Biochemist: The target is dihydroneopterin aldolase from unclassified Betaproteobacteria: MSLLTTKEFTDCRCIFFDELELSARIGVHPEEQNRTQKILVWLKLYLPQKNASSPSDNIKHVLDYDNVRAGITAIVSERHFYLQETLIDKIAAFCIELRNIKAVEVKIAKVEAYENCKAVGIEVIKWK

The starting nanobody, numbered sequentially like the target, is: QVQLVESGGGSVQAGGSLRLSCAASGQIFRIKQTGWFRQAPGKEREGVAALLGGGILTYYADSVKGRFTVSLDNAKNTVYLQMNSLKPEDTALYYCAAAKEIDLHFNYEDEYDYWGQGTQVTVSA

In silico complex, binder last:
């Protein structure tokens, strides 16, 4: 269920990334050290509609999602993260500090952790 | 209240280098993004470089890519602009600016909340 269906977000637009695939150095297990593994990122950014569109079709008036992707990529690539909790907190903090963002939902998942499990991850919501 | 003070400007011959400094004081925890702007005589002020989130992402105008580098010294609350291979067209008044929120276009001056007074850079042929 999207936050767009809630009373507080009736005049919001959502910009999303679905299944952003990144290579991360992450985990506490010995086999995870000194290598990268695939992670997936889901992101929803909620903005007031008046700040999210361009009546004149001008890129200045809308969120630059190329740079959102670049920022997330830079965070994931910064260092080895022992915990998914630490990584998702840094991603969420970056996103919630973006101008005009009202809320953010972030989910990340390791997809190579278990033979019998497609993914294990964490999802958070932050409000401004 | 945040105050920004630029220094390091001066005169240099083409091909030379200068390092500008922007020292921040006051409520510095409010700063989420720092940018460098410049204004040449008779021209509009333009974005040159920016740094966000302790350096996780940087921006450079096409005219300065590969020549200018922005960096942060957290211990001194100072942002630097290293300018190499300077050209006469880099002559301008250089301003440091800071924002309370991140704007991922980086170069829109109306998105910056605090401004320094500027430091002059003059590059002679």
């Amino acid at each position: 269920m999207s936050l767009l269906t809630t009373k507080e977000f009736t005049d919001c637009r959502c910009i999303f990334f679905d299944e952003l695939e990144l290579s991360a150095r992450i985990g506490v297990h010995p086999e995870e050290q000194n290598r990268t593994q695939k992670i997936l990122v889901w992101l929803k950014l909620y903005l007031p509609q008046k700040n999210a569109s361009s009546p004149s079709d001008n890129i200045k008036h809308v969120l630059d999602y190329d740079n959102v992707r670049a920022g997330i990529t830079a965070i994931v690539s910064e260092r080895h993260f022992y915990l998914q909790e630490t990584l998702i907190d840094k991603i969420a903090a970056f996103c919630i500090e973006l101008r005009n963002i009202k809320a953010v939902e972030v989910k990340i998942a390791k997809v190579e952790a278990y033979e019998n499990c497609k993914a294990v991850g964490i999802e958070v919501i932050k409000w401004k | 209240q945040v105050q920004l003070v630029e220094s390091g400007g001066g005169s240099v011959q083409a091909g030379g280098s200068l390092r500008l400094s922007c020292a921040a004081s006051g409520q510095i925890f409010r700063i989420k993004q720092t940018g460098w702007f410049r204004q040449a005589p008779g021209k509009e002020r333009e974005g040159v470089a920016a740094l966000l989130g302790g350096g996780i992402l940087t921006y450079y105008a096409d005219s300065v890519k590969g020549r200018f580098t922005v960096s942060l010294d957290n211990a001194k609350n100072t942002v630097y602009l290293q300018m190499n291979s300077l050209k006469p067209e880099d002559t301008a008044l250089y301003y440091c600016a800071a924002a309370k929120e991140i704007d991922l276009h980086f170069n829109y001056e109306d998105e910056y909340d605090y401004w320094g007074q500027g430091t002059q850079v003059t590059v002679s042929a």

Structural biologist: Every structure and binding outcome here is predicted, not measured.

Biochemist: Take H105P. The nanobody's His105, in CDR3, hydrogen-bonds to the target backbone at Ile59 and Val62 and rests against Lys60 and Asp64.

Structural biologist: The modelled interface deteriorates, and no reliable pose emerges. Proline cannot donate those hydrogen bonds, and its ring may also constrain the loop.

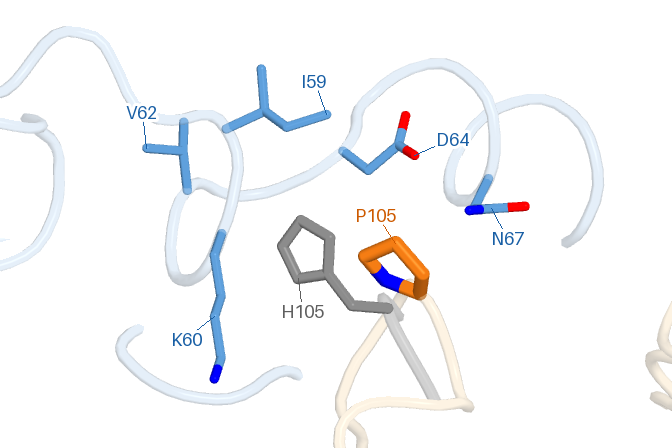
H105P near target Ile59, Lys60, Val62 and Asp64, with the old side chain gray, the new one orange and target residues blue. The close-ups each come from a single predicted structure, whose polar contacts are dashed; the text follows the consensus of the predictions, so the two can differ.

Biochemist: What about I56N? In CDR2, Ile56 lies against the target's Ile75 and Phe94.

Structural biologist: It is a poorer predicted binder, with uncertain placement. A polar amide probably suits that hydrophobic patch badly, since burying it costs hydration.

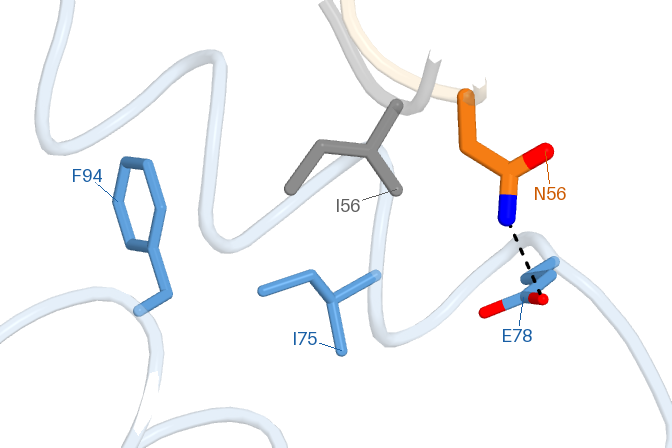
I56N beside target Ile75, Glu78 and Phe94.

Biochemist: I102M/D103Q changes CDR3. Ile102 touches target Phe94, Glu97 and Leu98 and forms backbone-to-backbone hydrogen bonds with Glu97 and Arg99; Asp103 only grazes Arg99.

Structural biologist: Predicted affinity decreases. Met102 keeps the packing and Gln103 leans on Arg99, but the backbone bond to Glu97 disappears, as does the salt bridge from nanobody Glu101 to target Lys128. The loop may sit less well, through either mutation.

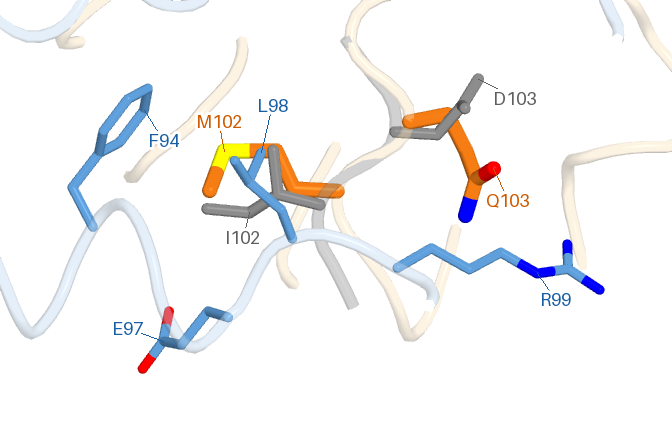
I102M/D103Q with target Phe94, Glu97, Leu98 and Arg99.

Biochemist: And K32R/D110E? Lys32, in CDR1, packs and forms a salt bridge with target Glu97, while Asp110, in CDR3, brushes target Lys60.

Structural biologist: Predicted binding is essentially unchanged, so the starting design remains the incumbent, our best so far. Arg32 preserves the bridge and Glu110 forms one with Lys60, while nanobody His105 stops packing there. An exposed ion pair may add little in competition with water.

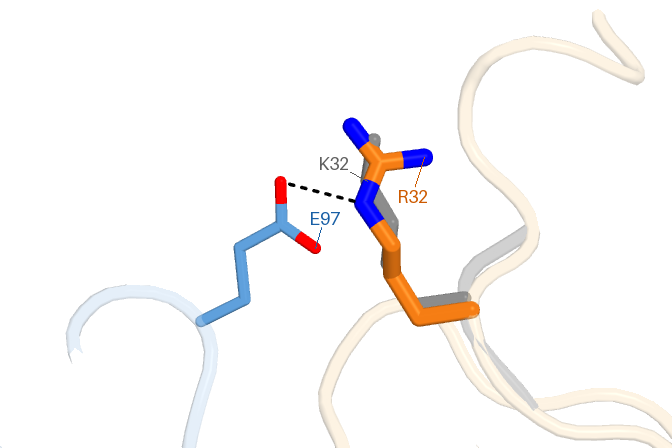
K32R next to target Glu97.

Biochemist: I56G removes the side chain that meets target Ile75 and Phe94. What happens?

Structural biologist: The calculation disfavors it and finds no dependable pose. Together with the asparagine result, this suggests that the patch needs nonpolar bulk covering it.

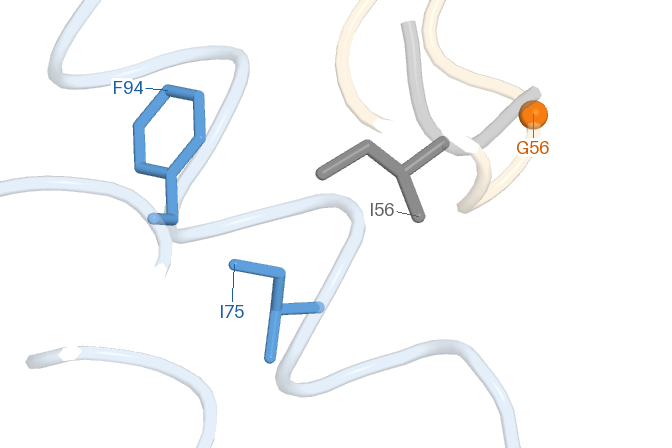
I56G beside target Ile75 and Phe94.

Biochemist: Consider E101L/L104I, in CDR3. Glu101 forms salt bridges with target Arg99 and Lys128. Leu104 contacts target Asn67, Val68, Phe94 and Leu98, and its backbone hydrogen-bonds to Asn67.

Structural biologist: Predicted affinity falls sharply, and the nanobody cannot be placed with confidence. Leucine cannot form salt bridges, and isoleucine branches closer to the backbone than the residue it replaces. Either could contribute.

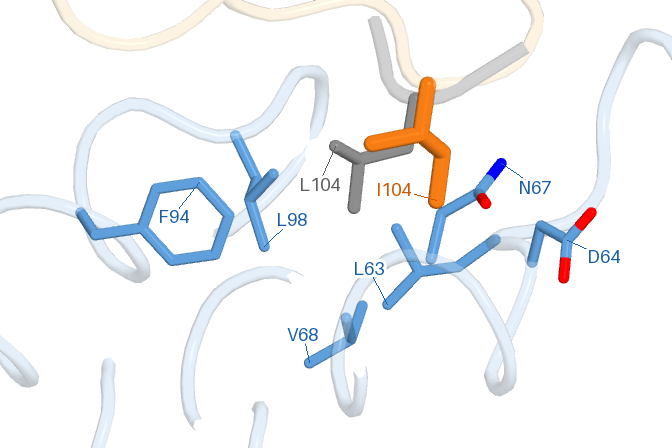
L104I among target Asn67, Val68, Phe94 and Leu98.

Biochemist: How does T58I/E111I fare? Thr58, in CDR2, has no consistent target contact. Glu111, in CDR3, meets target Arg99 through packing, a salt bridge and a backbone hydrogen bond.

Structural biologist: The modelled interface improves, making this the incumbent. Ile58 also lacks steady contact, and Ile111 keeps only the backbone bond. Nanobody Leu104 gains contact with target Asp64 but loses its hydrogen bond to Asn67. These contacts don't explain the gain, though the bridge from 111 looks dispensable.

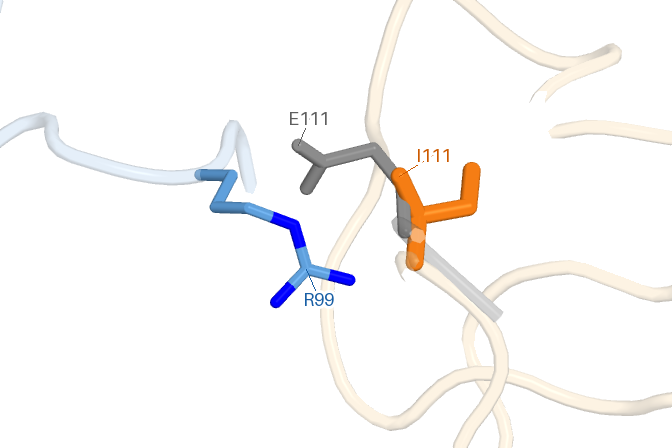
E111I next to target Arg99.

Biochemist: Now K32N/L104I. Lys32 pairs with target Glu97, and Leu104 currently touches target Asp64, Asn67, Val68 and Leu98.

Structural biologist: This pair is predicted to weaken binding. Asn32 offers Glu97 a hydrogen bond in place of the salt bridge. Ile104 keeps Asp64 and Asn67 but misses Val68 and Leu98, and nanobody His105 loses its bond to target Val62. Lost charge pairing and lost hydrophobic contact are both plausible causes.

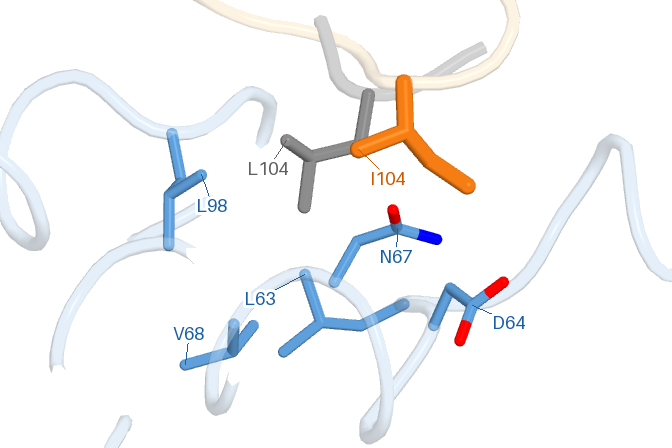
L104I with target Asp64, Asn67, Val68 and Leu98.

Biochemist: What of I28T/Y108Q? Ile28, in CDR1, makes no lasting target contact, and Tyr108, in CDR3, rests on target Lys60.

Structural biologist: It is a better predicted binder, so both mutations join the incumbent. Thr28 has no steady partner either, and Gln108 only skims Lys60. No new contact accounts for the gain; more polar side chains may simply suit these positions.

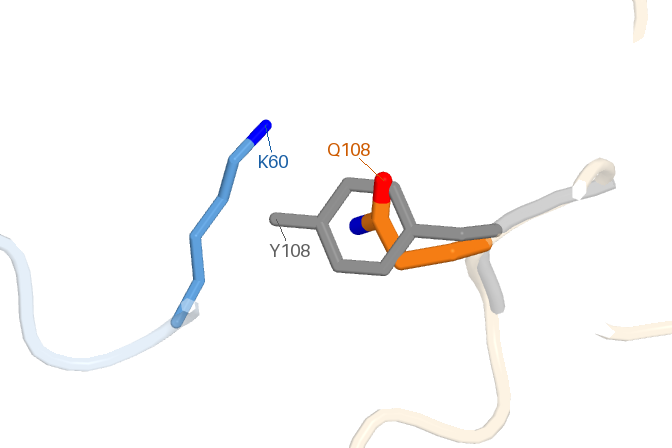
Y108Q next to target Lys60.

Biochemist: In I56L/H105V, Ile56 starts against target Gly71, Ile75 and Phe94. His105 lies on target Lys60 and hydrogen-bonds to the backbone there and at Val62.

Structural biologist: The modelled interface deteriorates badly. Leu56 trades Gly71 for Ala74, Val105 keeps only the packing on Lys60, and nanobody Leu104 leaves target Asp64. Like proline, valine cannot supply histidine's hydrogen bonds, which may matter, but the shift at 56 could share the blame.

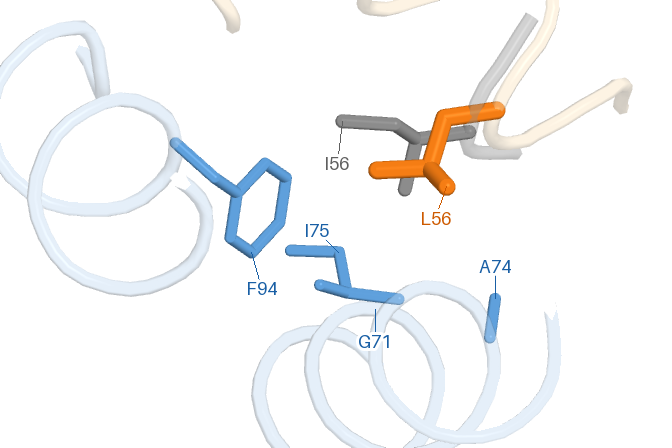
I56L with target Gly71, Ala74, Ile75 and Phe94.

Biochemist: E101S/D103S replaces two acids. Glu101 bridges to target Arg99 and Lys128, and Asp103 now bridges to Arg99 too.

Structural biologist: It is a much poorer predicted binder. Both serines touch Arg99, as does nanobody Ile111, but the bridges are gone. Leu104 also loses target Asp64, and His105 its bond to target Lys60. This basic patch probably needs negative charge opposite it.

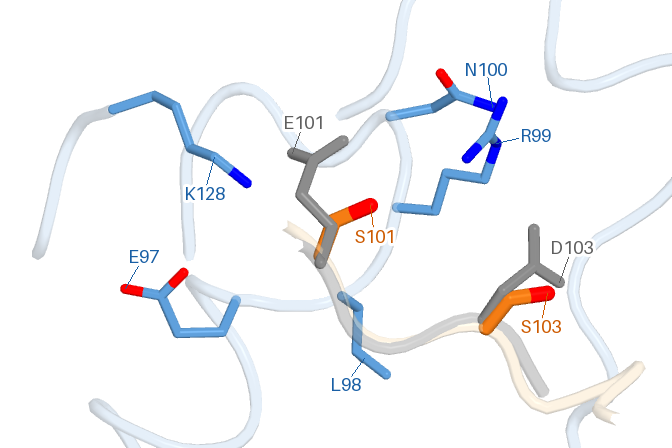
E101S/D103S facing target Arg99 and Lys128.

Biochemist: And Y59A/D113E? Tyr59, in CDR2, packs against and hydrogen-bonds to target Asn67. Asp113, in CDR3, makes glancing contact with target Arg99.

Structural biologist: The calculation rates it about level, and the incumbent stays. Neither new residue holds a contact, but nanobody Leu57 reaches Asn67. Around Arg99, the nanobody gains an Asp110 bridge and Ile111 packing while losing the Glu101 bridge and Ile111 backbone bond. Neighbors seem to compensate.

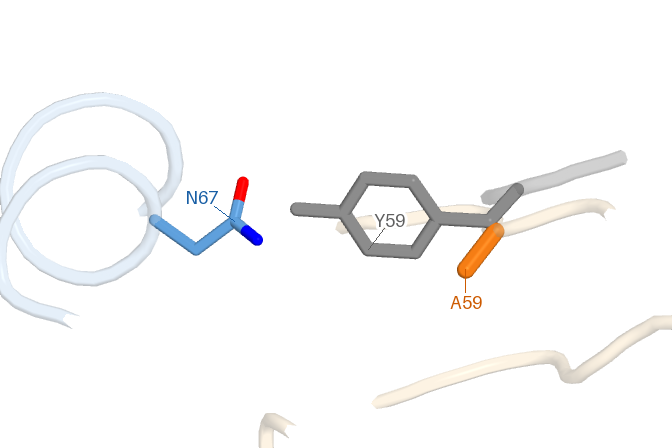
Y59A next to target Asn67.

Biochemist: Take L57H/L104V. Leu57, in CDR2, covers target Ala70, Gly71 and Phe94, while Leu104 meets target Asp64, Asn67, Val68 and Leu98.

Structural biologist: This is strongly disfavored by the calculation, with no trustworthy pose. Histidine brings polarity to a nonpolar surface, and valine shortens the reach of 104, so both hydrophobic contacts may suffer.

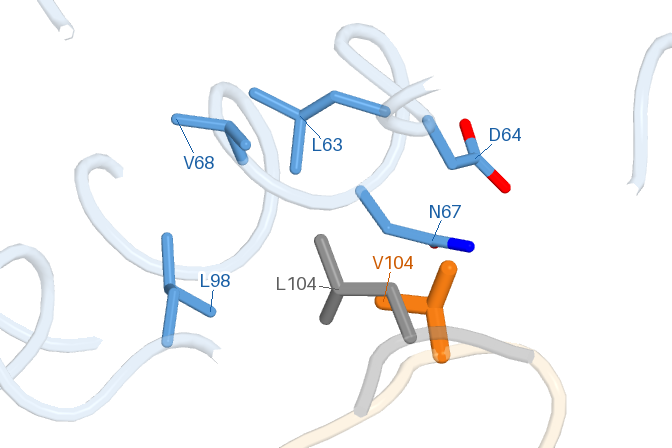
L104V overlaid on the incumbent's pose, with target Asp64, Asn67, Val68 and Leu98.

Biochemist: What does L104F do alone, given leucine's contacts with target Asp64, Asn67, Val68 and Leu98?

Structural biologist: Predicted affinity increases, and this variant becomes the incumbent. Phe104 leaves Asp64, keeps the other three and adds target Leu63 and Phe94. The larger ring probably fills this hydrophobic pocket better, outweighing the loss of nanobody Tyr59's packing on Asn67 and His105's bond to target Val62.

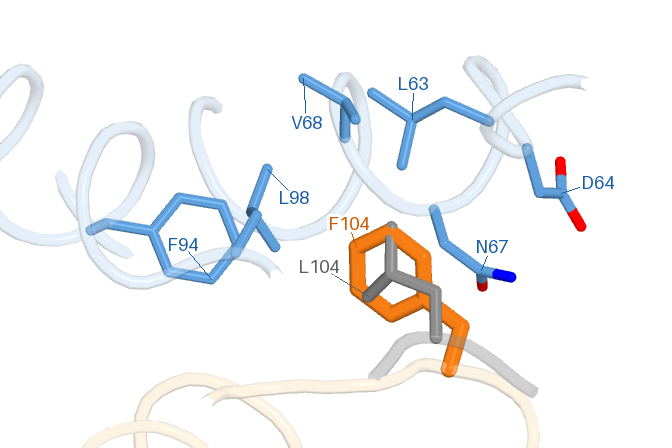
L104F among target Leu63, Asn67, Val68, Phe94 and Leu98.

Biochemist: Then E101W/F104E. Glu101 pairs with target Arg99 and Lys128; Phe104 sits among target Leu63, Asn67, Val68, Phe94 and Leu98.

Structural biologist: The combination is predicted to weaken binding. Trp101 lies against target Glu97, Arg99 and Lys128 without salt bridges. Glu104 gives up the hydrophobic residues, touching Asn67 and bonding to the backbone of target Asp64, close to that residue's own negative charge. Both mutations look chemically mismatched.

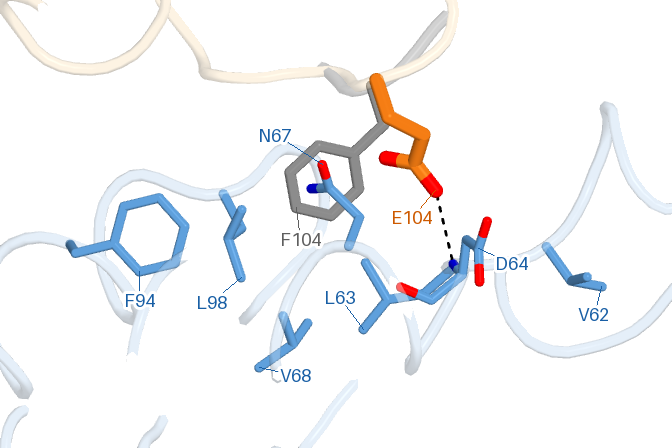
F104E near target Leu63, Asp64, Asn67, Val68, Phe94 and Leu98.

Biochemist: I56L/D103E is conservative at both sites. Ile56 touches target Gly71, Ile75 and Phe94, and Asp103 bridges to target Arg99.

Structural biologist: The modelled interface deteriorates. Leu56 keeps those contacts and adds Ala74, but Glu103 scarcely meets Arg99, which nanobody Ile111 now leans on. The longer acid may be misaligned for the bridge. Still, both variants containing Leu56 fall short, so it remains suspect.

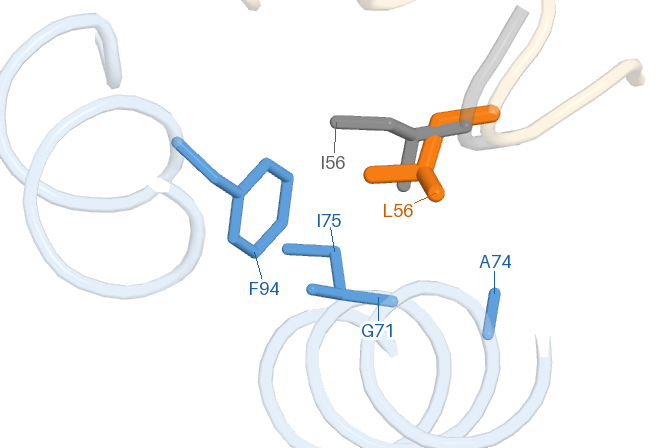
I56L against target Gly71, Ala74, Ile75 and Phe94.

Biochemist: How about F104Q, a neutral amide where the ring meets target Leu63, Asn67, Val68, Phe94 and Leu98?

Structural biologist: Predicted affinity decreases. Gln104 hydrogen-bonds to the target backbone at Val62 and touches Asp64 and Asn67, but abandons the hydrophobic residues. Even without a charge clash, a polar contact apparently cannot replace filling the pocket.

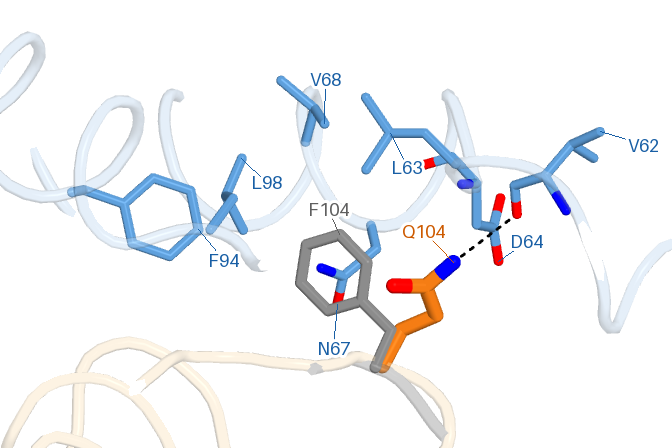
F104Q near target Val62, Asp64, Asn67, Val68, Phe94 and Leu98.

Biochemist: And E101D/F104L? It shortens the acid facing target Arg99 and Lys128, and restores leucine where the ring contacts target Leu63, Asn67, Val68, Phe94 and Leu98.

Structural biologist: It is predicted to weaken binding greatly. Asp101 keeps both bridges. Leu104 loses Leu63 and Phe94 and returns to Asp64, while nanobody Tyr59 and His105 recover their earlier contacts. Losing the ring probably explains part of the drop; the shorter acid may add to it, though its contacts don't show how.

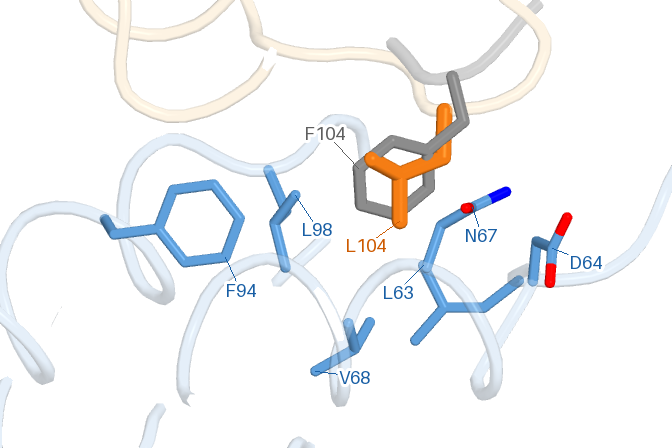
F104L among target Leu63, Asp64, Asn67, Val68, Phe94 and Leu98.

Biochemist: Which design comes out best overall?

Structural biologist: The one carrying I28T/T58I/L104F/Y108Q/E111I, a far better predicted binder than the start, with a confidently modelled interface: QVQLVESGGGSVQAGGSLRLSCAASGQTFRIKQTGWFRQAPGKEREGVAALLGGGILIYYADSVKGRFTVSLDNAKNTVYLQMNSLKPEDTALYYCAAAKEIDFHFNQEDIYDYWGQGTQVTVSA

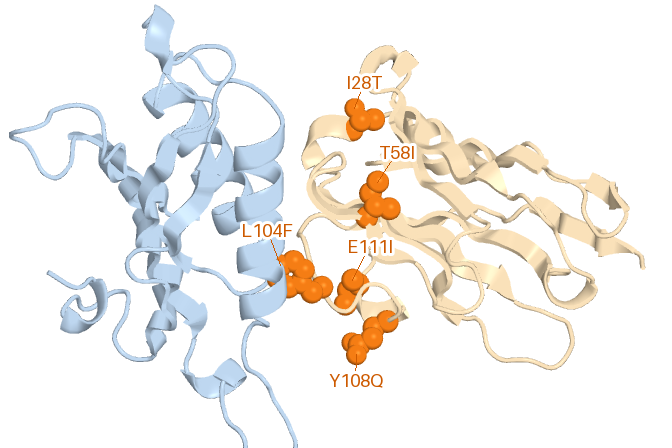
The final complex, with the target pale blue, the nanobody pale orange and side chains that differ from the start as orange spheres.

Biochemist: So what does this target want from a binder?

Structural biologist: The predictions favor a hydrophobic core with charge pairs beside it. At nanobody position 104, phenylalanine is the best residue tried for the pocket formed by target Leu63, Val68, Phe94 and Leu98. Ile56 and Leu57 cover the target helix around Ala70, Gly71 and Ile75, and Ile102 packs on Phe94 and Leu98 while pairing its backbone with Glu97 and Arg99.

For charge, they favor the nanobody's Glu101 and Asp103 facing target Arg99 and Lys128, and lysine or arginine at 32 facing target Glu97, though this evidence comes from paired mutations. His105 is worth keeping, even though its contacts fade in the final model. Positions 28, 58, 59, 108 and 111 appear more tolerant.

The calculations argue against glycine or a polar residue at 56, smaller or polar side chains at 104, proline at 105, and removing the acids at 101 and 103 together.